Antibody mutations against a Sphingomonas DUF6894 family protein

The target is a DUF6894 family protein from Sphingomonas, possibly just one domain of it, and the binder is an antibody Fv with a heavy chain (HC) and a light chain (LC). All structures and outcomes here are predictions from computer models, with no experimental test behind them.

Target sequence: MAIFFTHIMTANGLIADPEGQHFPTLEDACAATEVSARHLVADAIRNGENRVTLEFQIEDKFGVRLAILPVDAKITGGNCIPTK

Starting design: VH: EVQLVQSGGGLVKPGGSLRLSCAASGITLDNKAVSWVRQAPGKGLEWVSVIAKRGKIYYADSVKGRFTISRDNSKNTLYLQMNSLRAEDTAVYYCARLPSDIYDDDNSFYWGQGTLVTVSS VL: DIQMTQSPSSLSASVGDRVTITCRASQSIGYEYNWYQQKPGKAPKLLIYAAYFRLSGVPSRFSGSGSETEFTLTISSLHPDDFATYYCQQDDDSGQMTFGQGTKVEIK

The predicted pose of the binder on its target:
Amino acid sequence: MAIFFTHIMTANGLIADPEGQHFPTLEDACAATEVSARHLVADAIRNGENRVTLEFQIEDKFGVRLAILPVDAKITGGNCIPTK
Amino acid sequence: EVQLVQSGGGLVKPGGSLRLSCAASGITLDNKAVSWVRQAPGKGLEWVSVIAKRGKIYYADSVKGRFTISRDNSKNTLYLQMNSLRAEDTAVYYCARLPSDIYDDDNSFYWGQGTLVTVSS
Amino acid sequence: DIQMTQSPSSLSASVGDRVTITCRASQSIGYEYNWYQQKPGKAPKLLIYAAYFRLSGVPSRFSGSGSETEFTLTISSLHPDDFATYYCQQDDDSGQMTFGQGTKVEIK
């Protein structure tokens, strides 16, 4: 088990992970981050946002960045289009 | 262009103290993980201490309570205060800056030139 | 207590040989292994961070592999510049770093 810190870089700055979370491997930490990203995007869209742009950053205990997950999700806006 | 320049080593008697310095130029030490590693003559590498990027400090058990790592950001300098020195602390001491990011070109690992500390009667 | 064993302690090899160096931990420690190269009278050089990530400027013939308790540094085709001592290093949750005892790679 190793401890990983998953921070979120947004347009408004870094949202730090002060506690970290233990995973057996970096691959497991990345998989958990993918799940968190989907939940965060879903919540943002439900709250009225049409686009979510952010980056998850996974660090070790020394602050060395080991992986990133960029997120750019959007709802394409428009009027309902009549079929004919 | 990038340099970590070490100073402060020498000969000291058991029970004595020394302060090692590691001055950086061409790179900043602020907001970076920085470390001390030592190597006794003819022996392998031994970790001493690290300041993590976000400020947490770790020590090897063999030096805990005797050595203090610190950083002066205004001087871009890393220090190791060594107290209650013992013969087994005799080594070449290296300072190092850990990489910031594995993915980018900015993933360099920088080392000082090494400073000999000899603890002998 | 996590104990680290690096093997072999030394080896003789020829230019062009495939060289494999292994570190074993007494229990699983994840992927927090590093590999260092050191030539006599010089500071160490970091080759591999976190088991797999080759640093900038490190030749592609160096690769890291392994998981859990066993990690391996491989030099796919030995070059004259690769005759050196190699160290593995791991860290644990408390931030303790431990180096293996080293593997000296000598010309045959």

Numbering runs sequentially along each chain, not by an antibody scheme. Binder residues are marked HC or LC, and unmarked residues belong to the target.

The site spans E59 to I68, where a loop containing K61 and F62 joins two strands. Around it lie the N terminus, H7, H22, T25 and the helix residue L26. Each design is made from, and compared with, the best design so far, initially the starting design.

1. What does S to V at LC position 28 do? Result: predicted affinity is essentially unchanged, and the mutation is not kept. In CDR-L1, LC S28 only grazes M1, and valine makes no lasting contact. LC G30 gains a backbone hydrogen bond with M1 and LC D91 settles against K61, without evident benefit.

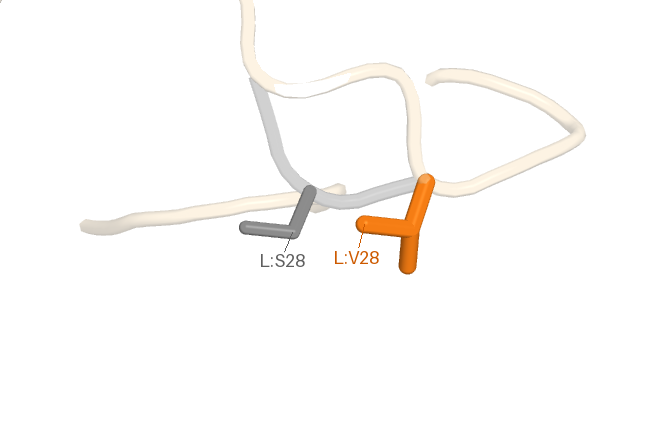
S to V at LC position 28, with no target residue near enough to draw; close-ups show old side chains in gray, new ones in orange and target residues in blue. Throughout, dashed lines are the polar contacts of just the one model drawn; some don't hold up in repeat predictions, and the text doesn't count them.

2. How does G to S at LC position 95 fare? Result: predicted affinity falls sharply, and glycine stays. LC G95 in CDR-L3 merely brushes K61, and the mutant cannot be placed reliably on the target. So light a contact does not explain the loss. The loop may need a backbone shape or tight fit that only glycine allows.

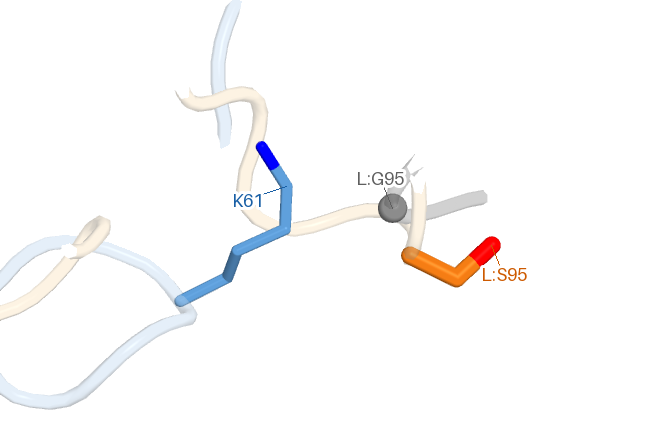
G to S at LC position 95, overlaid on the earlier pose, with target K61.

3. What follows from E to W at LC position 32? Result: the mutation is predicted to be tolerated but brings no gain, so it is left behind. LC E32 in CDR-L1 rests against A2, while the larger indole also reaches F4, D60 and L66. Touching more of the target does not by itself improve a design.

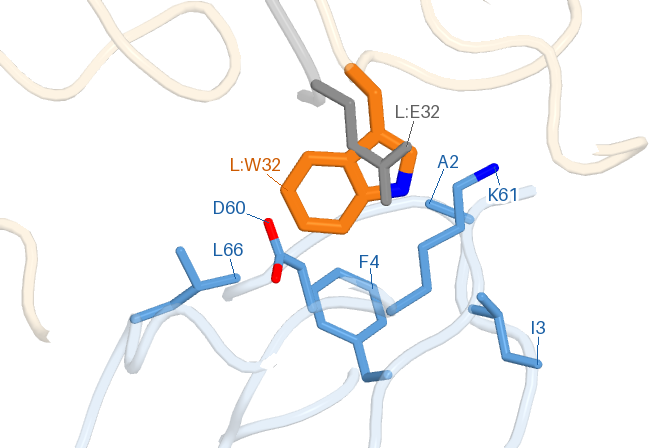
E to W at LC position 32, with target A2, I3, F4, D60, K61 and L66.

4. What about K to M at HC position 53 together with I to W at HC position 102? Result: the pair is predicted to be severely damaging and is dropped. HC K53 in CDR-H2 forms a salt bridge with E59, lies against G63 and shares a backbone hydrogen bond with F62. HC I102 in CDR-H3 bonds backbone to backbone with R65 and touches L66. The mutant has no dependable pose. Methionine cannot make the salt bridge and tryptophan may be too bulky, but the effects cannot be separated.

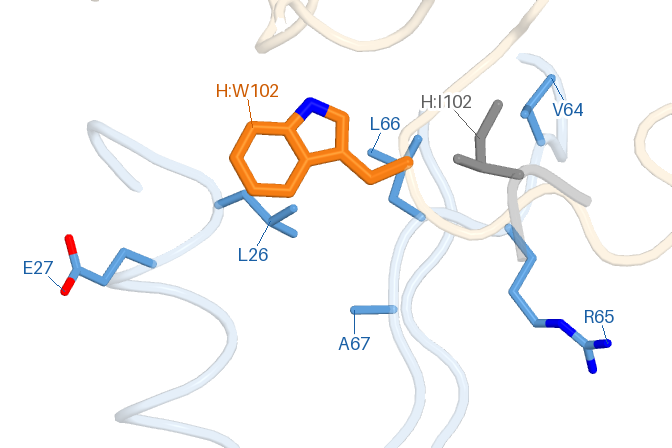
I to W at HC position 102, overlaid on the earlier pose, with target L26, E27 and V64 to A67.

5. What happens with R to D at HC position 54 plus D to S at HC position 101? Result: there is a steep fall in predicted affinity, and neither is kept. HC R54 pairs with E59 and lies against H7, to which it hydrogen bonds, while HC D101 pairs with R65. No trustworthy pose emerges for the mutant. Losing both salt bridges and putting an acid near E59 is a plausible cause, though either mutation could dominate.

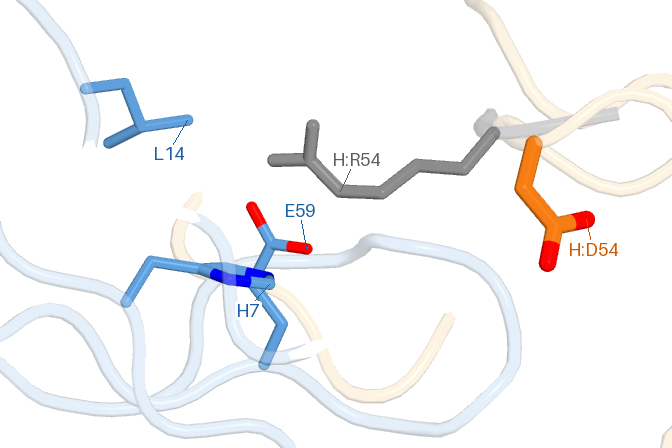
R to D at HC position 54, overlaid on the earlier pose, with target H7, L14 and E59.

6. How does L to Y at HC position 98 affect the design? Result: predicted affinity rises, making this the best design so far. Both side chains sit against F62 and V64, but the aromatic ring may cover this hydrophobic patch more fully. Elsewhere, HC Y58 loses touch with F62. The LC G30 and LC D91 contacts of design 1 reappear, but having brought no gain there, they are a less likely explanation.

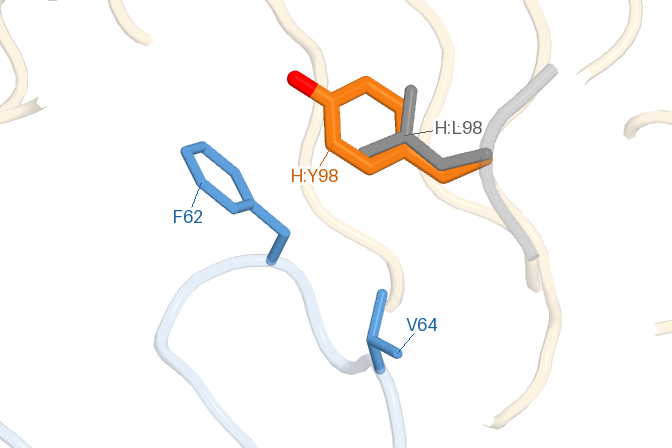
L to Y at HC position 98, with target F62 and V64.

7. What comes of I to V at HC position 102 with Y to E at LC position 31? Result: the combination is predicted to be advantageous, and both join the best design so far. HC V102 preserves the backbone bond to R65 and the contact with L66. LC Y31 only skims A2 and P24, whereas glutamate rests on T25. The bond from LC G30 to M1 disappears, as does an unfavorable approach of LC E32 to the like-charged D60. A better seated CDR-L1 may help, but neither mutation can be credited alone.

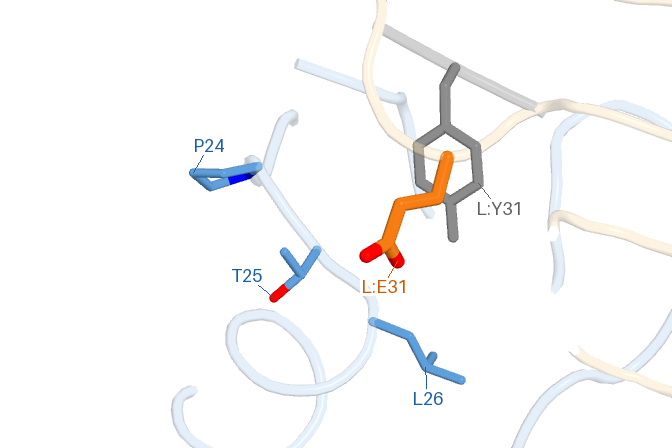
Y to E at LC position 31, with target P24, T25 and L26.

8. What is the effect of Y to W at HC position 58? Result: predicted affinity rises, and the best design so far takes on the tryptophan. By now HC Y58 in CDR-H2 hardly reaches K61, while the indole lies against both K61 and F62. The wider ring probably closes a gap beside this loop. HC Y103 also gains a hydrogen bond to R65.

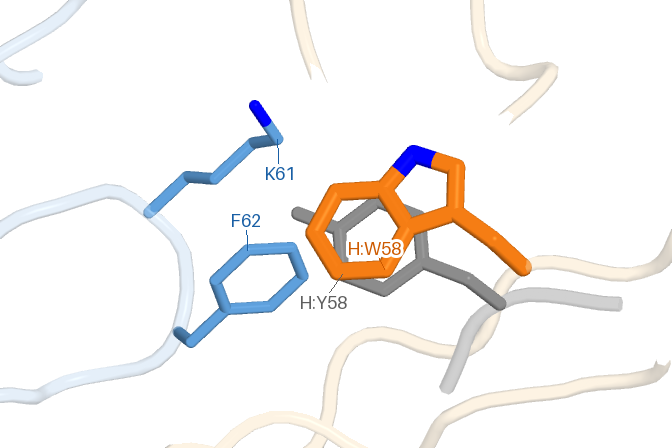
Y to W at HC position 58, with target K61 and F62.

9. Where does V to Y at HC position 102 lead? Result: the mutation is predicted to be highly damaging, so valine remains. The backbone bond to R65 survives, but the side chain no longer meets L66. HC Y103 shifts from R65 to I68, and LC F53 picks up L66. Since isoleucine and valine both fit, a compact branched side chain seems to suit this spot better than a ring.

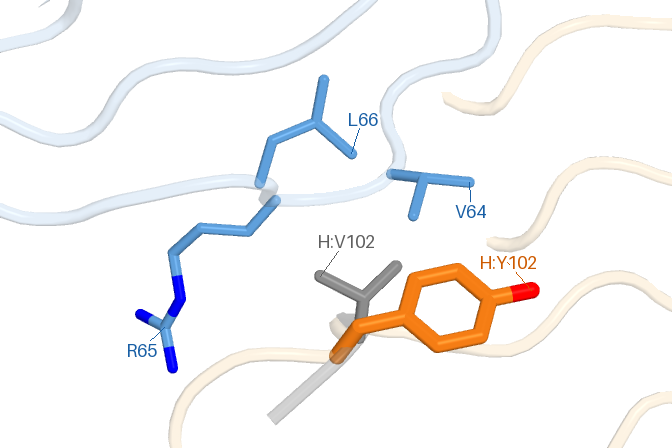
V to Y at HC position 102, with target V64, R65 and L66.

10. What does S to N at HC position 100 change? Result: predicted affinity holds level, and serine is retained. Both residues bond to R65 through the backbone, which may explain the tolerance. HC Y103 loses its hydrogen bond to R65, while HC K53 moves away from that residue's like charge.

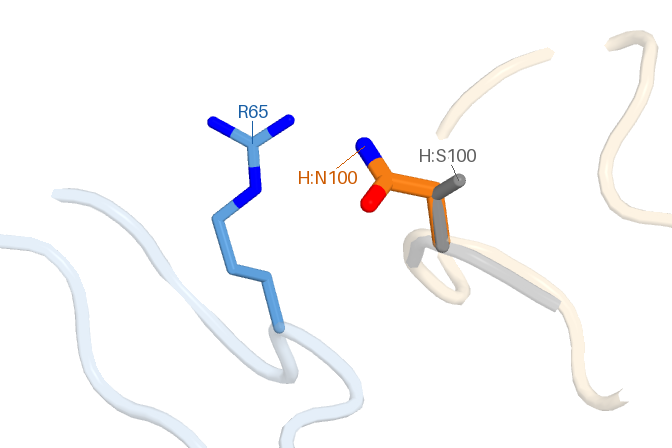
S to N at HC position 100, with target R65.

11. How does Y to A at LC position 49 turn out? Result: predicted affinity falls a long way, and tyrosine stays. This framework residue hydrogen bonds to D60 and lies across D60, V64 and L66. Alanine keeps none of these contacts and probably leaves a cavity over the hydrophobic strand. HC Y103 also stops resting on R65.

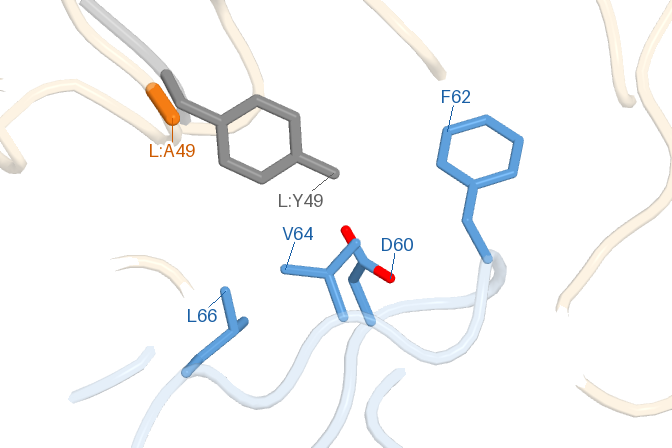
Y to A at LC position 49, with target D60, F62, V64 and L66.

12. What about Y to F at LC position 49 alongside F to E at LC position 53? Result: heavy damage is predicted, and the pair is discarded. LC F49 keeps the ring contacts but lacks the hydroxyl that bonds to D60. LC F53 in CDR-L2 rests on L26, which glutamate scarcely reaches, and a charge is a poor partner for leucine. HC Y103 also lets go of R65. Either mutation, or both, could be responsible.

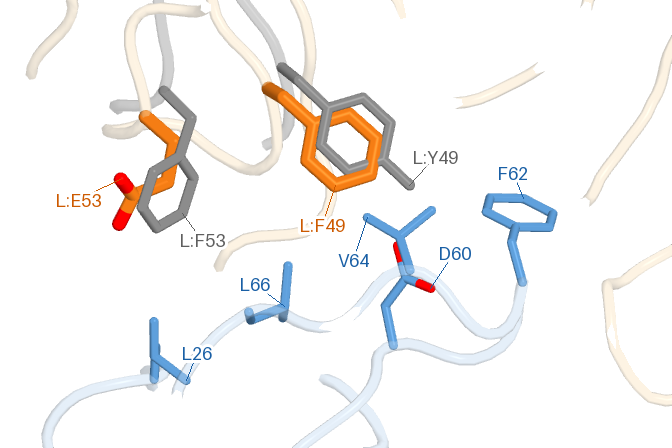
Y to F at LC position 49 and F to E at LC position 53, with target L26, D60, F62, V64 and L66.

13. What does K to D at HC position 56 do? Result: the charge reversal is predicted to be neutral and is not carried forward. Neither residue makes steady contact with the target. Nearby, HC R54 trades H7 for F5, suggesting that its H7 contact is replaceable.

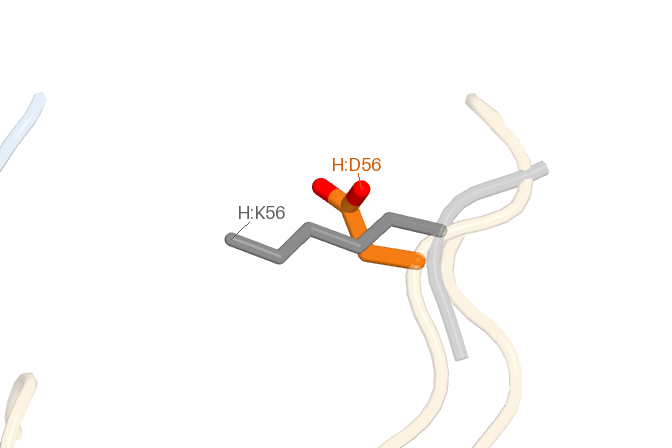
K to D at HC position 56, with no target residue near enough to draw.

14. How do A to V at HC position 52 and S to Y at HC position 100 fare together? Result: predicted affinity falls markedly, and both are set aside. HC V52 still touches F62, and HC Y100 keeps the backbone bond to R65. However, HC W58 loses F62, and HC Y103 hydrogen bonds to the L66 backbone instead of R65. Added bulk may displace these neighbors, though the contacts do not show which mutation is at fault.

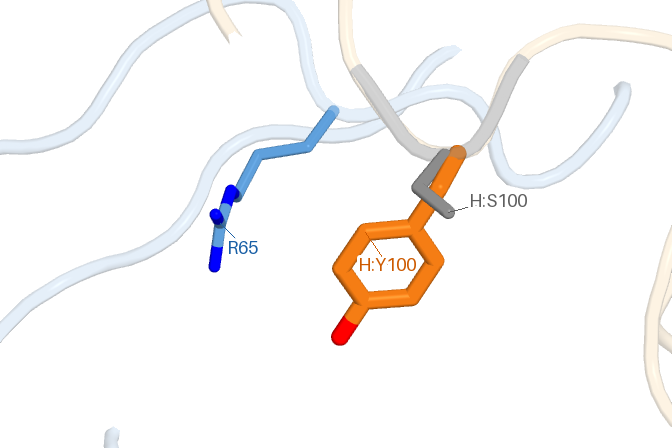
S to Y at HC position 100, with target R65.

15. What follows from Y to R at HC position 98 with Y to G at HC position 103? Result: the pair is predicted to be damaging and is not adopted. HC R98 still touches F62 and V64 but brings a charge to a hydrophobic patch. Glycine gives up the packing of HC Y103 against R65 and L66, along with its hydrogen bond to R65. Both could contribute.

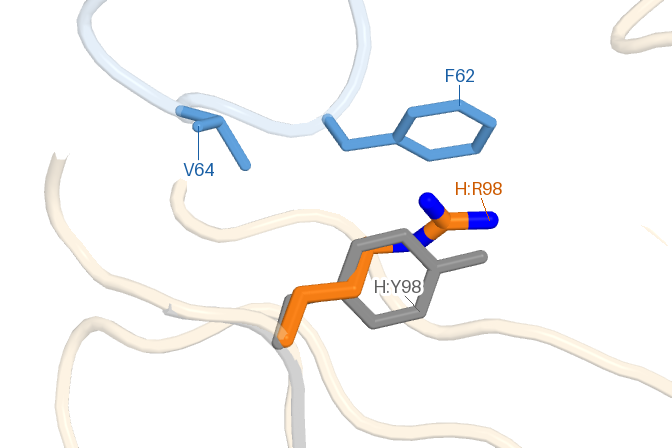
Y to R at HC position 98, with target F62 and V64.

16. What happens when Y to F at LC position 49 is paired with F to W at LC position 53? Result: predicted affinity falls, though less than in design 12, and neither is kept. LC F49 retains only V64, and LC W53 just brushes L26 and L66. The milder loss suggests that LC position 53 accepts a ring more readily than an acid. The missing hydroxyl may matter in both designs, but it is never removed alone.

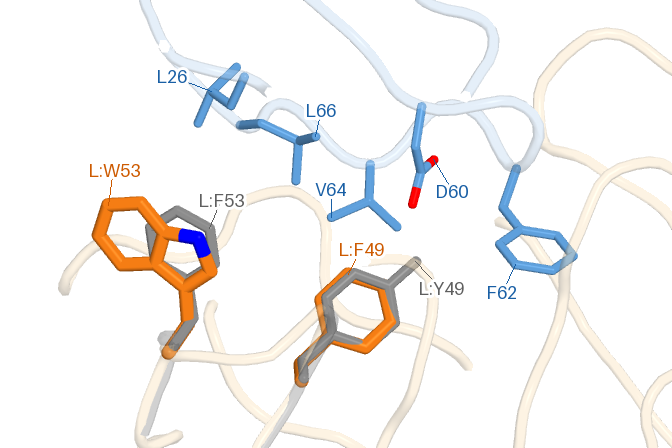
Y to F at LC position 49 and F to W at LC position 53, with target L26, D60, F62, V64 and L66.

The best overall is design 8, which carries Y to W at HC position 58, L to Y at HC position 98, I to V at HC position 102 and Y to E at LC position 31. Its predicted affinity is far above that of the starting design, although its modelled interface is only moderately certain.

Final design: VH: EVQLVQSGGGLVKPGGSLRLSCAASGITLDNKAVSWVRQAPGKGLEWVSVIAKRGKIWYADSVKGRFTISRDNSKNTLYLQMNSLRAEDTAVYYCARYPSDVYDDDNSFYWGQGTLVTVSS VL: DIQMTQSPSSLSASVGDRVTITCRASQSIGEEYNWYQQKPGKAPKLLIYAAYFRLSGVPSRFSGSGSETEFTLTISSLHPDDFATYYCQQDDDSGQMTFGQGTKVEIK

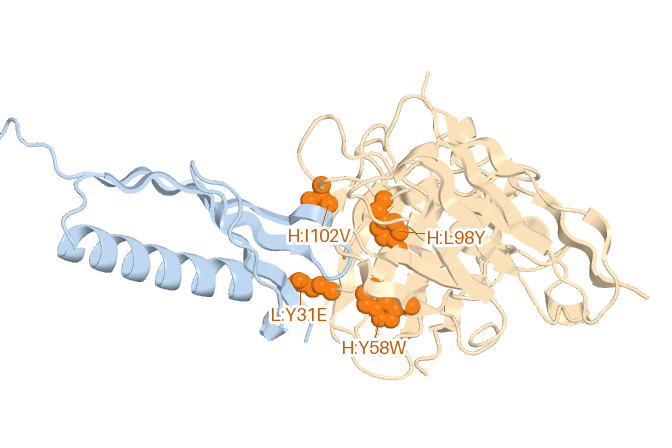
The whole final complex, with the target in pale blue, the binder in pale orange and side chains that differ from the start as orange spheres.

What does this target want from a binder? The predictions favor a snug hydrophobic enclosure for F62 and V64, with large aromatics at HC positions 58 and 98 beside HC A33, V50 and A52 and LC M97. Along R65 and L66, they favor CDR-H3 backbone hydrogen bonds, a small polar residue at HC position 100 and a compact branched one at HC position 102. Tyrosine at LC position 49 serves both D60 and the hydrophobic strand, and LC G95 is best left alone.

On evidence from paired mutations only, the predictions also favor HC K53 and R54 opposite E59, HC D101 and Y103 at R65, LC F53 on L26 and LC E31 by T25. They argue against a bulky ring at HC position 102, against stripping the ring from LC position 49, and probably against breaking the salt bridges or putting charges on hydrophobic patches. The mutations tried at LC positions 28 and 32 and HC position 56 offer no predicted gain.